The target was Rnf electron transport complex subunit B from Gammaproteobacteria: MLENSQDNNTAKDSLTEHINGILPQTQCTKCGYDGCLPYAQAITEGEAINRCPPGGPEVIQALAQLTGQRPATLNPEVGEHLPQTVAYIREDECIGCTKCIQACPVDAIVGAAKLMHTVIASDCTGCDLCVEPCPVDCIDMLPVQQTFSRPSQSQSDYWRSLYDARTRRQLRHADEIEQRRLMKLQDKIAAMDAGETITRTPARKTPAELRAEIQAAVARKRAGQSSSSDK

The starting design was an 88-residue minibinder: MKIAEGVELDTYEEGDYIIAVLRYKGMEIRFTLGADDPLVWKEVILKSKNGKEVPLSGTSLNESIEEFVRKRLPVLIKWLEGFNRVSQ

A model of the two together, with the target as the first chain:
């Protein structure tokens, strides 16, 4: 039997999804929010619809039609509506520090520590988040051919899928780190039960106190994992 | 299988994982995917001609490994050649 939810939160979530679907999904944070979805959520709560520079007048108009808010010109505090760009790394100058990889919201930059980095141009949103972190300033934002409209819906949907894939990767990585930490704690319990000296654990706690602390941490982690896996 | 001139992509299962290996002129990119969710990447490793390896940071795929490789082959080759040069 398929679950069919019909409550007030479902209606608000649907409006948020429609708003987010209108946003260009460049994930640039220029609007002041930590991504396009958070801005969409803020709009459902009364935030102004004129804070997306990549979307420009076309997105503002579409949001006005959807939300009933009055259309306005782009808020000058968030920047200008400019032609689309793509990041280009001057590879012969790149020192391989990985800062740009960490900054990219859609995982469009390929590289490894101490090796040159390269942008996958077809994946790049043009958000420029990679530029400031570069310690040698070797990243240029280059113009794309035809750039005066908001990105197409198919382009925006693709960028959203990349962003979502990056989010899943980050959540999986965080979970693996925590599972390794919990396994190390469980190994400490096994060592305590075998009577071994625990040199990496504070010597003042009794084995029973340490066991209880570790078991509580495991329980908290498992409860947190089940509540956070929906994304 | 051959996907372009001098470029092969082979896929096989290994335990709970699917392994995809892109080979070009003695260099490799190895993708390790979860068998129960092949779009969730566990590991991506570049390998030079002389066998030196490095993990590829920041990699994320949201499409099949064949689609990813075909769409981005020039970049992947550039990456392999660059890593091979610094590995010598």
């Amino acid at each position: 039997m398929l679950e069919n939810s019909q409550d007030n939160n479902t209606a608000k979530d649907s409006l948020t999804e429609h708003i987010n679907g209108i946003l260009p999904q460049t994930q640039c944070t220029k609007c002041g929010y930590d991504g396009c979805l958070p801005y969409a959520q803020a709009i459902t709560e009364g935030e102004a619809i004129n804070r997306c520079p990549p979307g420009g007048p076309e997105v503002i108009q579409a949001l006005a039609q959807l939300t009933g808010q009055r259309p306005a010109t782009l808020n000058p505090e968030v920047g200008e509506h400019l032609p689309q760009t793509v990041a280009y790394i001057r590879e012969d100058e790149c020192i391989g520090c990985t800062k740009c990889i960490q900054a990219c919201p859609v995982d469009a930059i390929v590289g490894a520590a101490k090796l040159m980095h390269t942008v996958i141009a077809s994946d790049c949103t043009g958000c420029d988040l990679c530029v400031e972190p570069c310690p040698v300033d070797c990243i240029d934002m280059l113009p794309v051919q035809q750039t005066f409209s908001r990105p197409s819906q198919s382009q925006s949907d693709y960028w959203r899928s990349l962003y979502d894939a990056r989010t899943r990767r980050q959540l999986r990585h965080a979970d693996e780190i925590e599972q390794r930490r919990l396994m190390k704690l469980q190994d400490k319990i096994a060592a305590m039960d075998a009577g071994e000296t625990i040199t990496r654990t504070p010597a003042r706690k009794t084995p029973a106190e340490l066991r209880a602390e570790i078991q509580a941490a495991v329980a908290r982690k498992r409860a947190g994992q089940s509540s956070s896996s929906d994304k | 299988m051959k996907i372009a001139e001098g470029v092969e992509l082979d896929t096989y299962e290994e335990g709970d994982y699917i392994i995809a290996v892109l080979r070009y002129k003695g260099m490799e990119i190895r993708f390790t995917l979860g068998a129960d969710d092949p779009l969730v990447w566990k590991e991506v490793i570049l390998k030079s001609k002389n066998g030196k390896e490095v993990p590829l940071s920041g990699t994320s795929l949201n499409e099949s490994i064949e689609e990813f490789v075909r769409k981005r082959l020039p970049v992947l080759i550039k990456w392999l050649e660059g890593f091979n040069r610094v590995s010598q």

The site combined a largely hydrophobic target loop, including V110, G111, A112, L115, M116 and I120, with nearby helices bearing polar and charged side chains. Binder residues V54, L56, S57, W79 and F83 lay against this loop, binder R72 paired with target D123, and binder residues 40 to 42 sat beside target R172. All structures and binding outcomes were computed rather than measured.

K42->E + L56->R was likely detrimental to binding relative to the starting design. Binder K42, on strand 5, had been near the like-charged target R172, and binder L56 had rested on target V110 and G111. The variant could not be placed reliably on the target, so its contacts were unknown and neither edit could be singled out. Both were dropped.

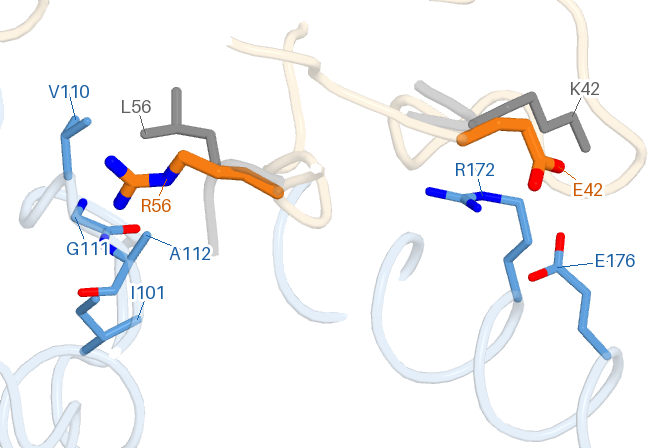
K42->E + L56->R overlaid on the earlier pose, with old side chains gray, new ones orange and target residues, including V110, G111 and R172, blue. These views use one predicted model apiece and draw its polar contacts as dashes; the discussion ignores those that don't recur across predictions.

The G34->Y variant was predicted to bind far more tightly than the running best, and replaced it. Glycine on strand 4 had made no consistent contact, whereas tyrosine lay against target R172, H173 and E176 and hydrogen-bonded to E176. Binder D36 also gained a salt bridge to target R172, binder V40 reached target R168 and R169, and binder K42 was no longer near R172. The ring probably supplied a broad surface for this target helix to rest on.

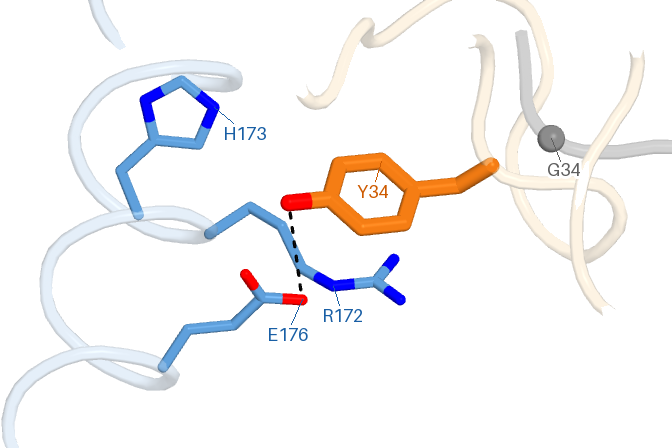
G34->Y with target R172, H173 and E176.

For D36->N + L61->F, modelled binding was far lower, and the pair was discarded. The neutral amide lost the salt bridge to target R172, while binder loop position 61 only grazed target A165 with either side chain. Hydrogen bonds from binder T59 and S60 to target R169 also disappeared. Loss of the charge may have contributed, but the edits were not separated.

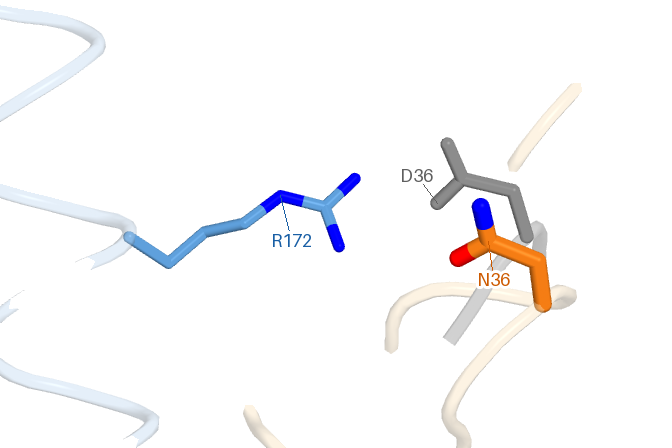
D36->N with target R172.

For the D36->E variant, binding was expected to be weaker than the running best's, so aspartate stayed. Glutamate preserved the salt bridge to target R172, and binder W79 gained a hydrogen bond to target T118. The contacts did not explain the decline, although the longer, more flexible side chain may have suited this loop less well.

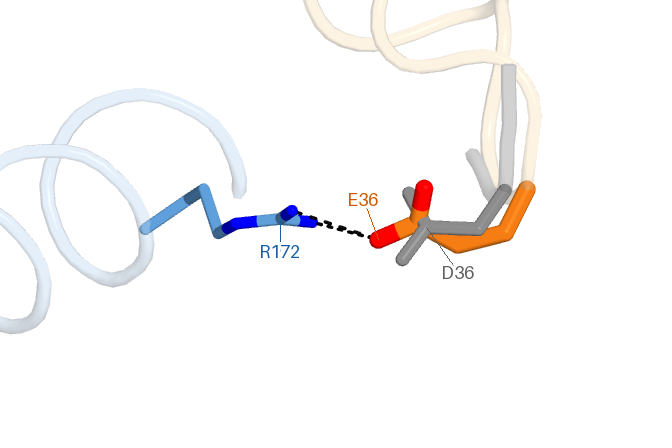
D36->E with target R172.

Against the running best, G82->H was predicted to give a better binder, and it was carried forward. Glycine on helix 1 had lacked a stable target contact, and histidine reached target M116. The added packing, perhaps helped by removing a flexible glycine from a helix, apparently outweighed a lost salt bridge between binder D37 and target R168.

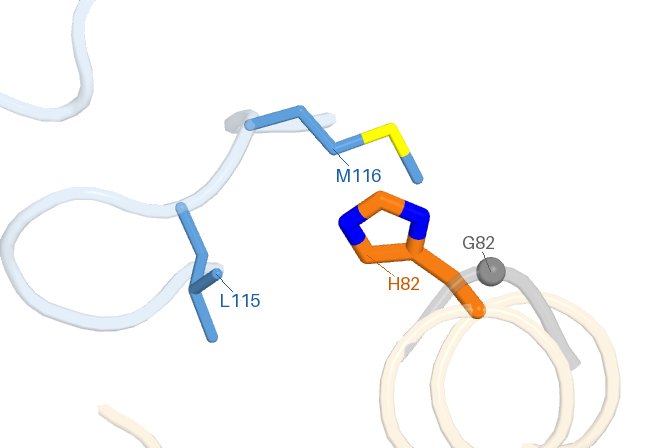
G82->H with target L115 and M116.

Under L39->I + F83->N, computed binding was worse, and neither edit was kept. Isoleucine gave the binder loop a new contact with target R168, while position 83 on helix 1 only brushed target L115 before and after. Binder V54 left target A112, but other contacts formed, so the cause was unclear.

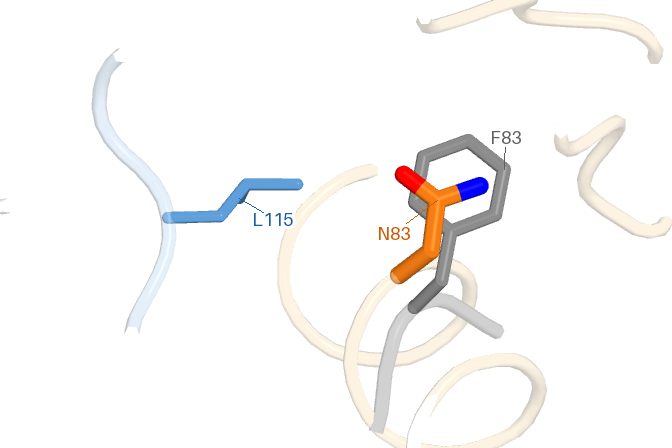
F83->N with target L115.

Y34->A was likely harmful to binding relative to the running best, and tyrosine was retained. Alanine scarcely reached target R172 and gave up the contacts with H173 and E176. Binder V40 and W41 also lost contacts with target R169 and H173, respectively, suggesting that the ring helped seat the neighbouring binder loop.

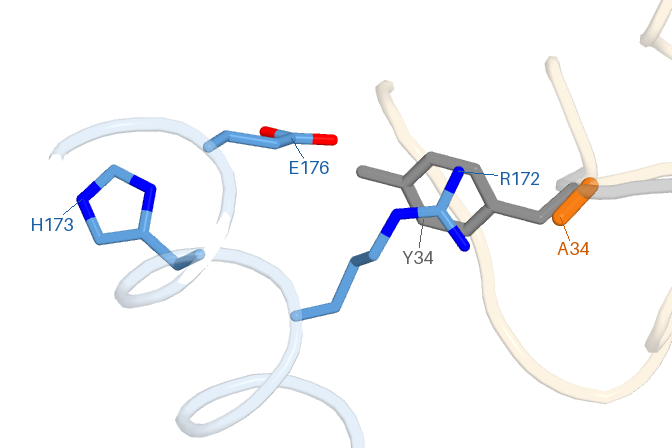
Y34->A with target R172, H173 and E176.

The R72->N variant was expected to bind less tightly than the running best and was set aside. From helix 1, arginine had lain across target I120, formed a salt bridge with D123 and hydrogen-bonded to Y158. Asparagine, short and uncharged, kept only a marginal contact with I120, which binder V75 also stopped packing against. Both reach and charge probably mattered.

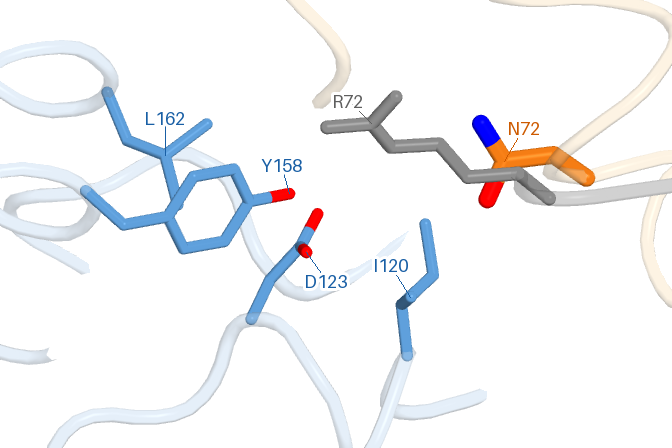
R72->N with target I120, D123, Y158 and L162.

For D36->W, predicted binding was lower, leaving the running best unchanged. Tryptophan exchanged the salt bridge for packing against target R172 and R204. New salt bridges from binder D16 to R204 and binder D37 to R172 did not make up the difference. Together with the glutamate result, this suggested a preference for a short acidic side chain.

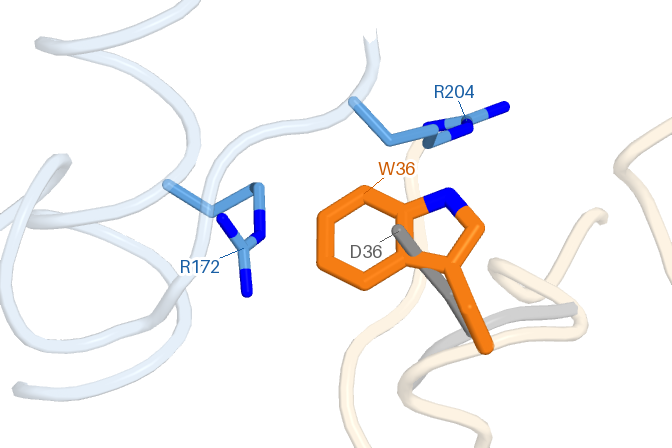
D36->W with target R172 and R204.

For the T59->R variant, binding was expected to be far weaker than the running best's, and the edit was rejected. Threonine in this binder loop had rested on target V110. Arginine instead contacted target D107, hydrogen-bonding to its backbone, and paired with target D123. These polar contacts may not have repaid the cost of fitting a long, charged side chain beside a hydrophobic patch.

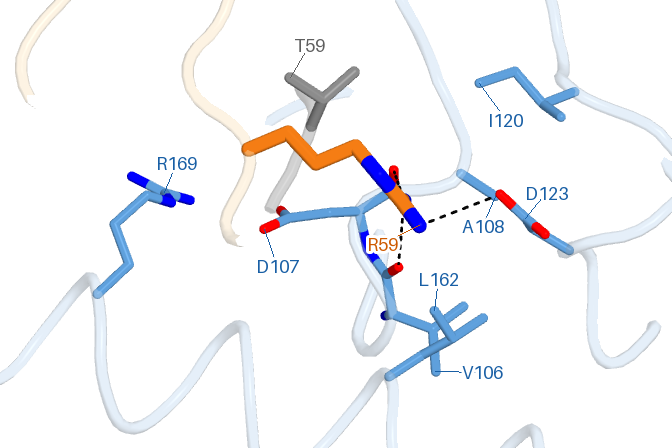
T59->R with nearby target residues, including D107, I120, D123 and R169.

Against the running best, Y34->K + T59->Y was predicted to give a far poorer binder, and both edits were dropped. Lysine held none of the ring's contacts with target R172, H173 and E176, and binder V40 and W41 lost the same contacts as under Y34->A. Binder Y59 stayed on target V110 and made a backbone hydrogen bond to target R169. Losing the ring at 34 probably hurt, but the share due to Y59 was unknown.

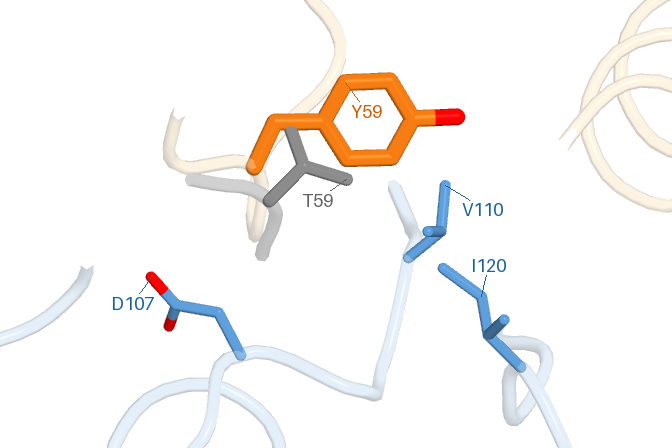
T59->Y with target D107, V110 and I120.

Under H82->F, modelled binding was essentially unaffected, and histidine remained. Phenylalanine touched target L115 as well as M116, without evident benefit. Either ring seemed sufficient to cover this part of the hydrophobic loop.

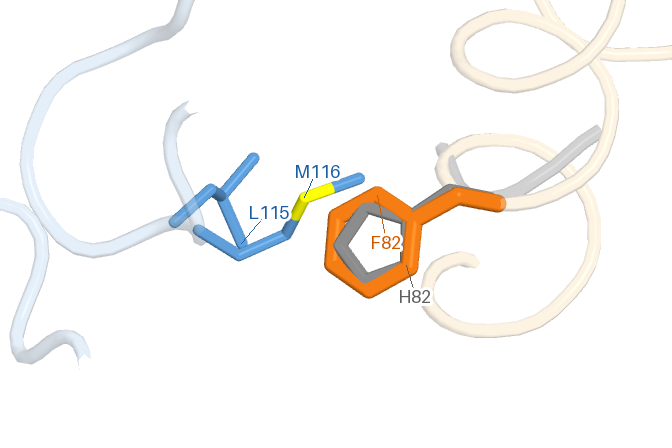
H82->F with target L115 and M116.

D37->N was likely neutral for binding relative to the running best and was not adopted. Both side chains at this binder loop position only skimmed target R172, so the charge appeared to contribute little here.

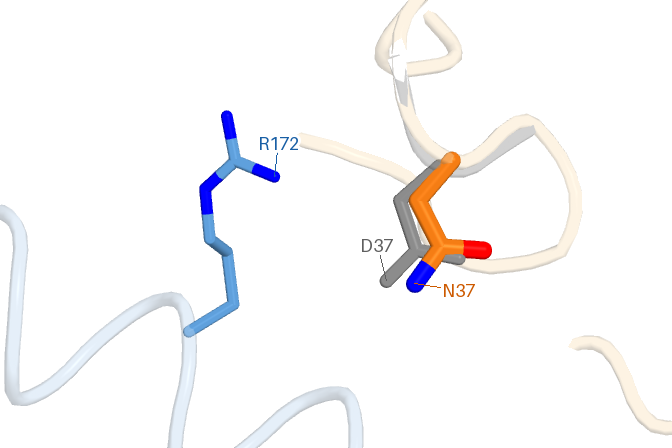
D37->N with target R172.

The T59->L + W79->Q variant was predicted to bind more tightly and became the running best. Leucine kept the contact with target V110 and added a backbone hydrogen bond to target R169. On helix 1, tryptophan had covered target G111, A112, L115 and M116, whereas glutamine lay against V110 and hydrogen-bonded to T118 and the M116 backbone. Binder D37, W41 and L56 gained contacts, while binder Y34 lost its contact with target H173 and its hydrogen bond to E176. A better hydrophobic fit at 59 or the polar contacts at 79 could have been responsible, but neither edit was tested alone.

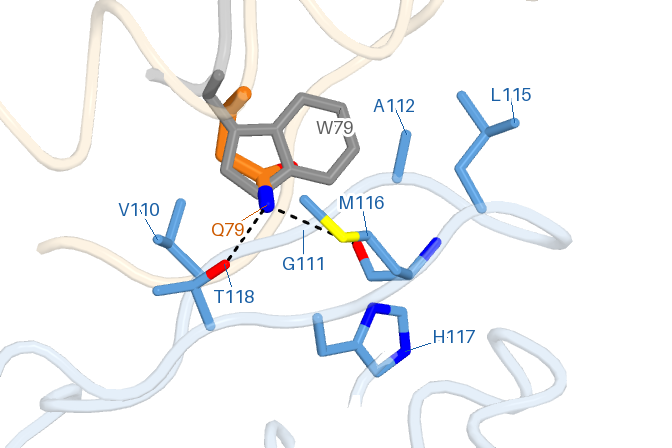
W79->Q with the target loop, including V110, L115, M116 and T118.

For Y34->F, computed binding was about steady, and tyrosine was kept. Both rings lay against target R172 and E176, and binder K78 picked up a contact with target T118. In this background the ring, rather than its hydroxyl, appeared to provide the benefit.

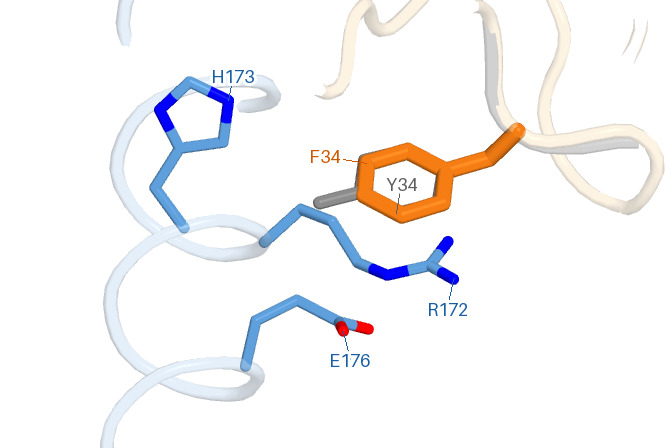
Y34->F with target R172, H173 and E176.

For the G58->S variant, binding was expected to be weaker than the running best's, so glycine stayed. Glycine had made only glancing contact with target I101, D107 and I109. Serine hydrogen-bonded to target R169, and binder S57 and Y34 also gained hydrogen bonds. These gains did not account for the result; the binder loop may have needed a backbone conformation more accessible to glycine.

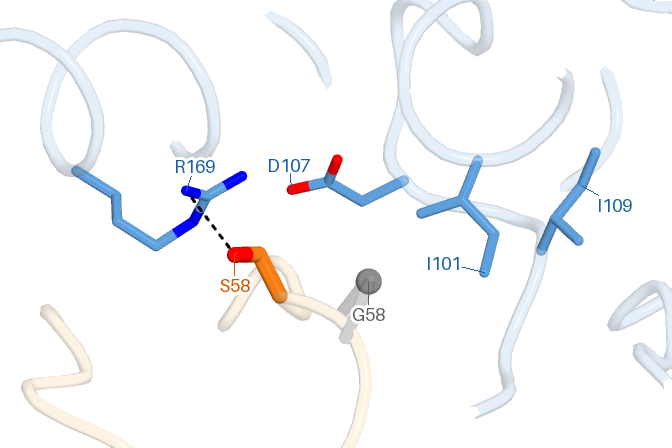
G58->S with target I101, D107, I109 and R169.

Against the running best, F83->W was predicted to leave binding about unchanged, and it was not carried forward. Both aromatic side chains rested on target L115, and the larger ring found no additional partner.

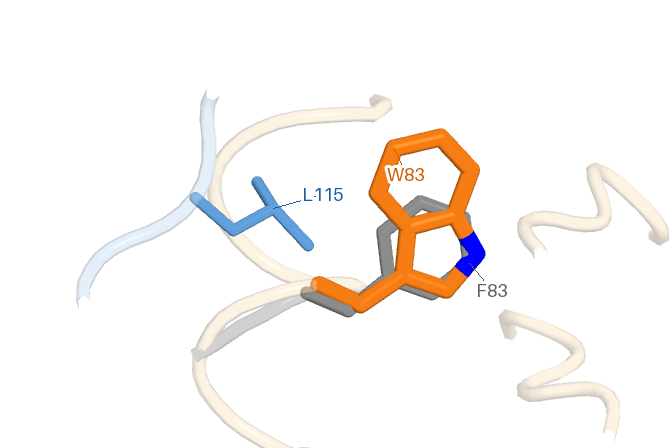
F83->W with target L115.

The best design overall carried G34->Y + T59->L + W79->Q + G82->H and, in a confidently modelled complex, was predicted to bind far better than the start: MKIAEGVELDTYEEGDYIIAVLRYKGMEIRFTLYADDPLVWKEVILKSKNGKEVPLSGLSLNESIEEFVRKRLPVLIKQLEHFNRVSQ

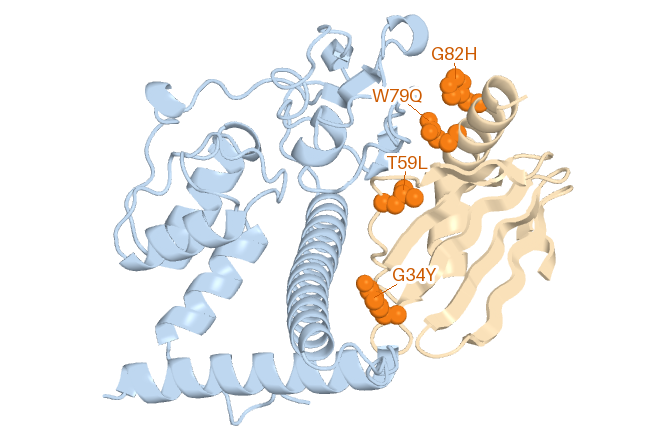
The final complex, with the target pale blue, the binder pale orange and side chains that differ from the start as orange spheres.

Against the target's arginine-rich helix, the predictions favored an aromatic ring at binder position 34, either tyrosine or phenylalanine, and aspartate at 36 to pair with target R172. Along the target loop, they favored a ring at binder position 82 over target M116, and arginine at 72 spanning target I120, D123 and Y158. Binder L59 and Q79 were favored as a pair, combining packing on target V110 with hydrogen bonds to the loop, and phenylalanine or tryptophan served about equally at 83.

The predictions disfavored a very small residue at binder position 34, glutamate or tryptophan at 36, serine in place of G58, asparagine at 72 and, most strongly among the single edits, arginine at 59. Several of these variants gained hydrogen bonds or salt bridges, so additional polar contacts alone were a poor guide to predicted binding.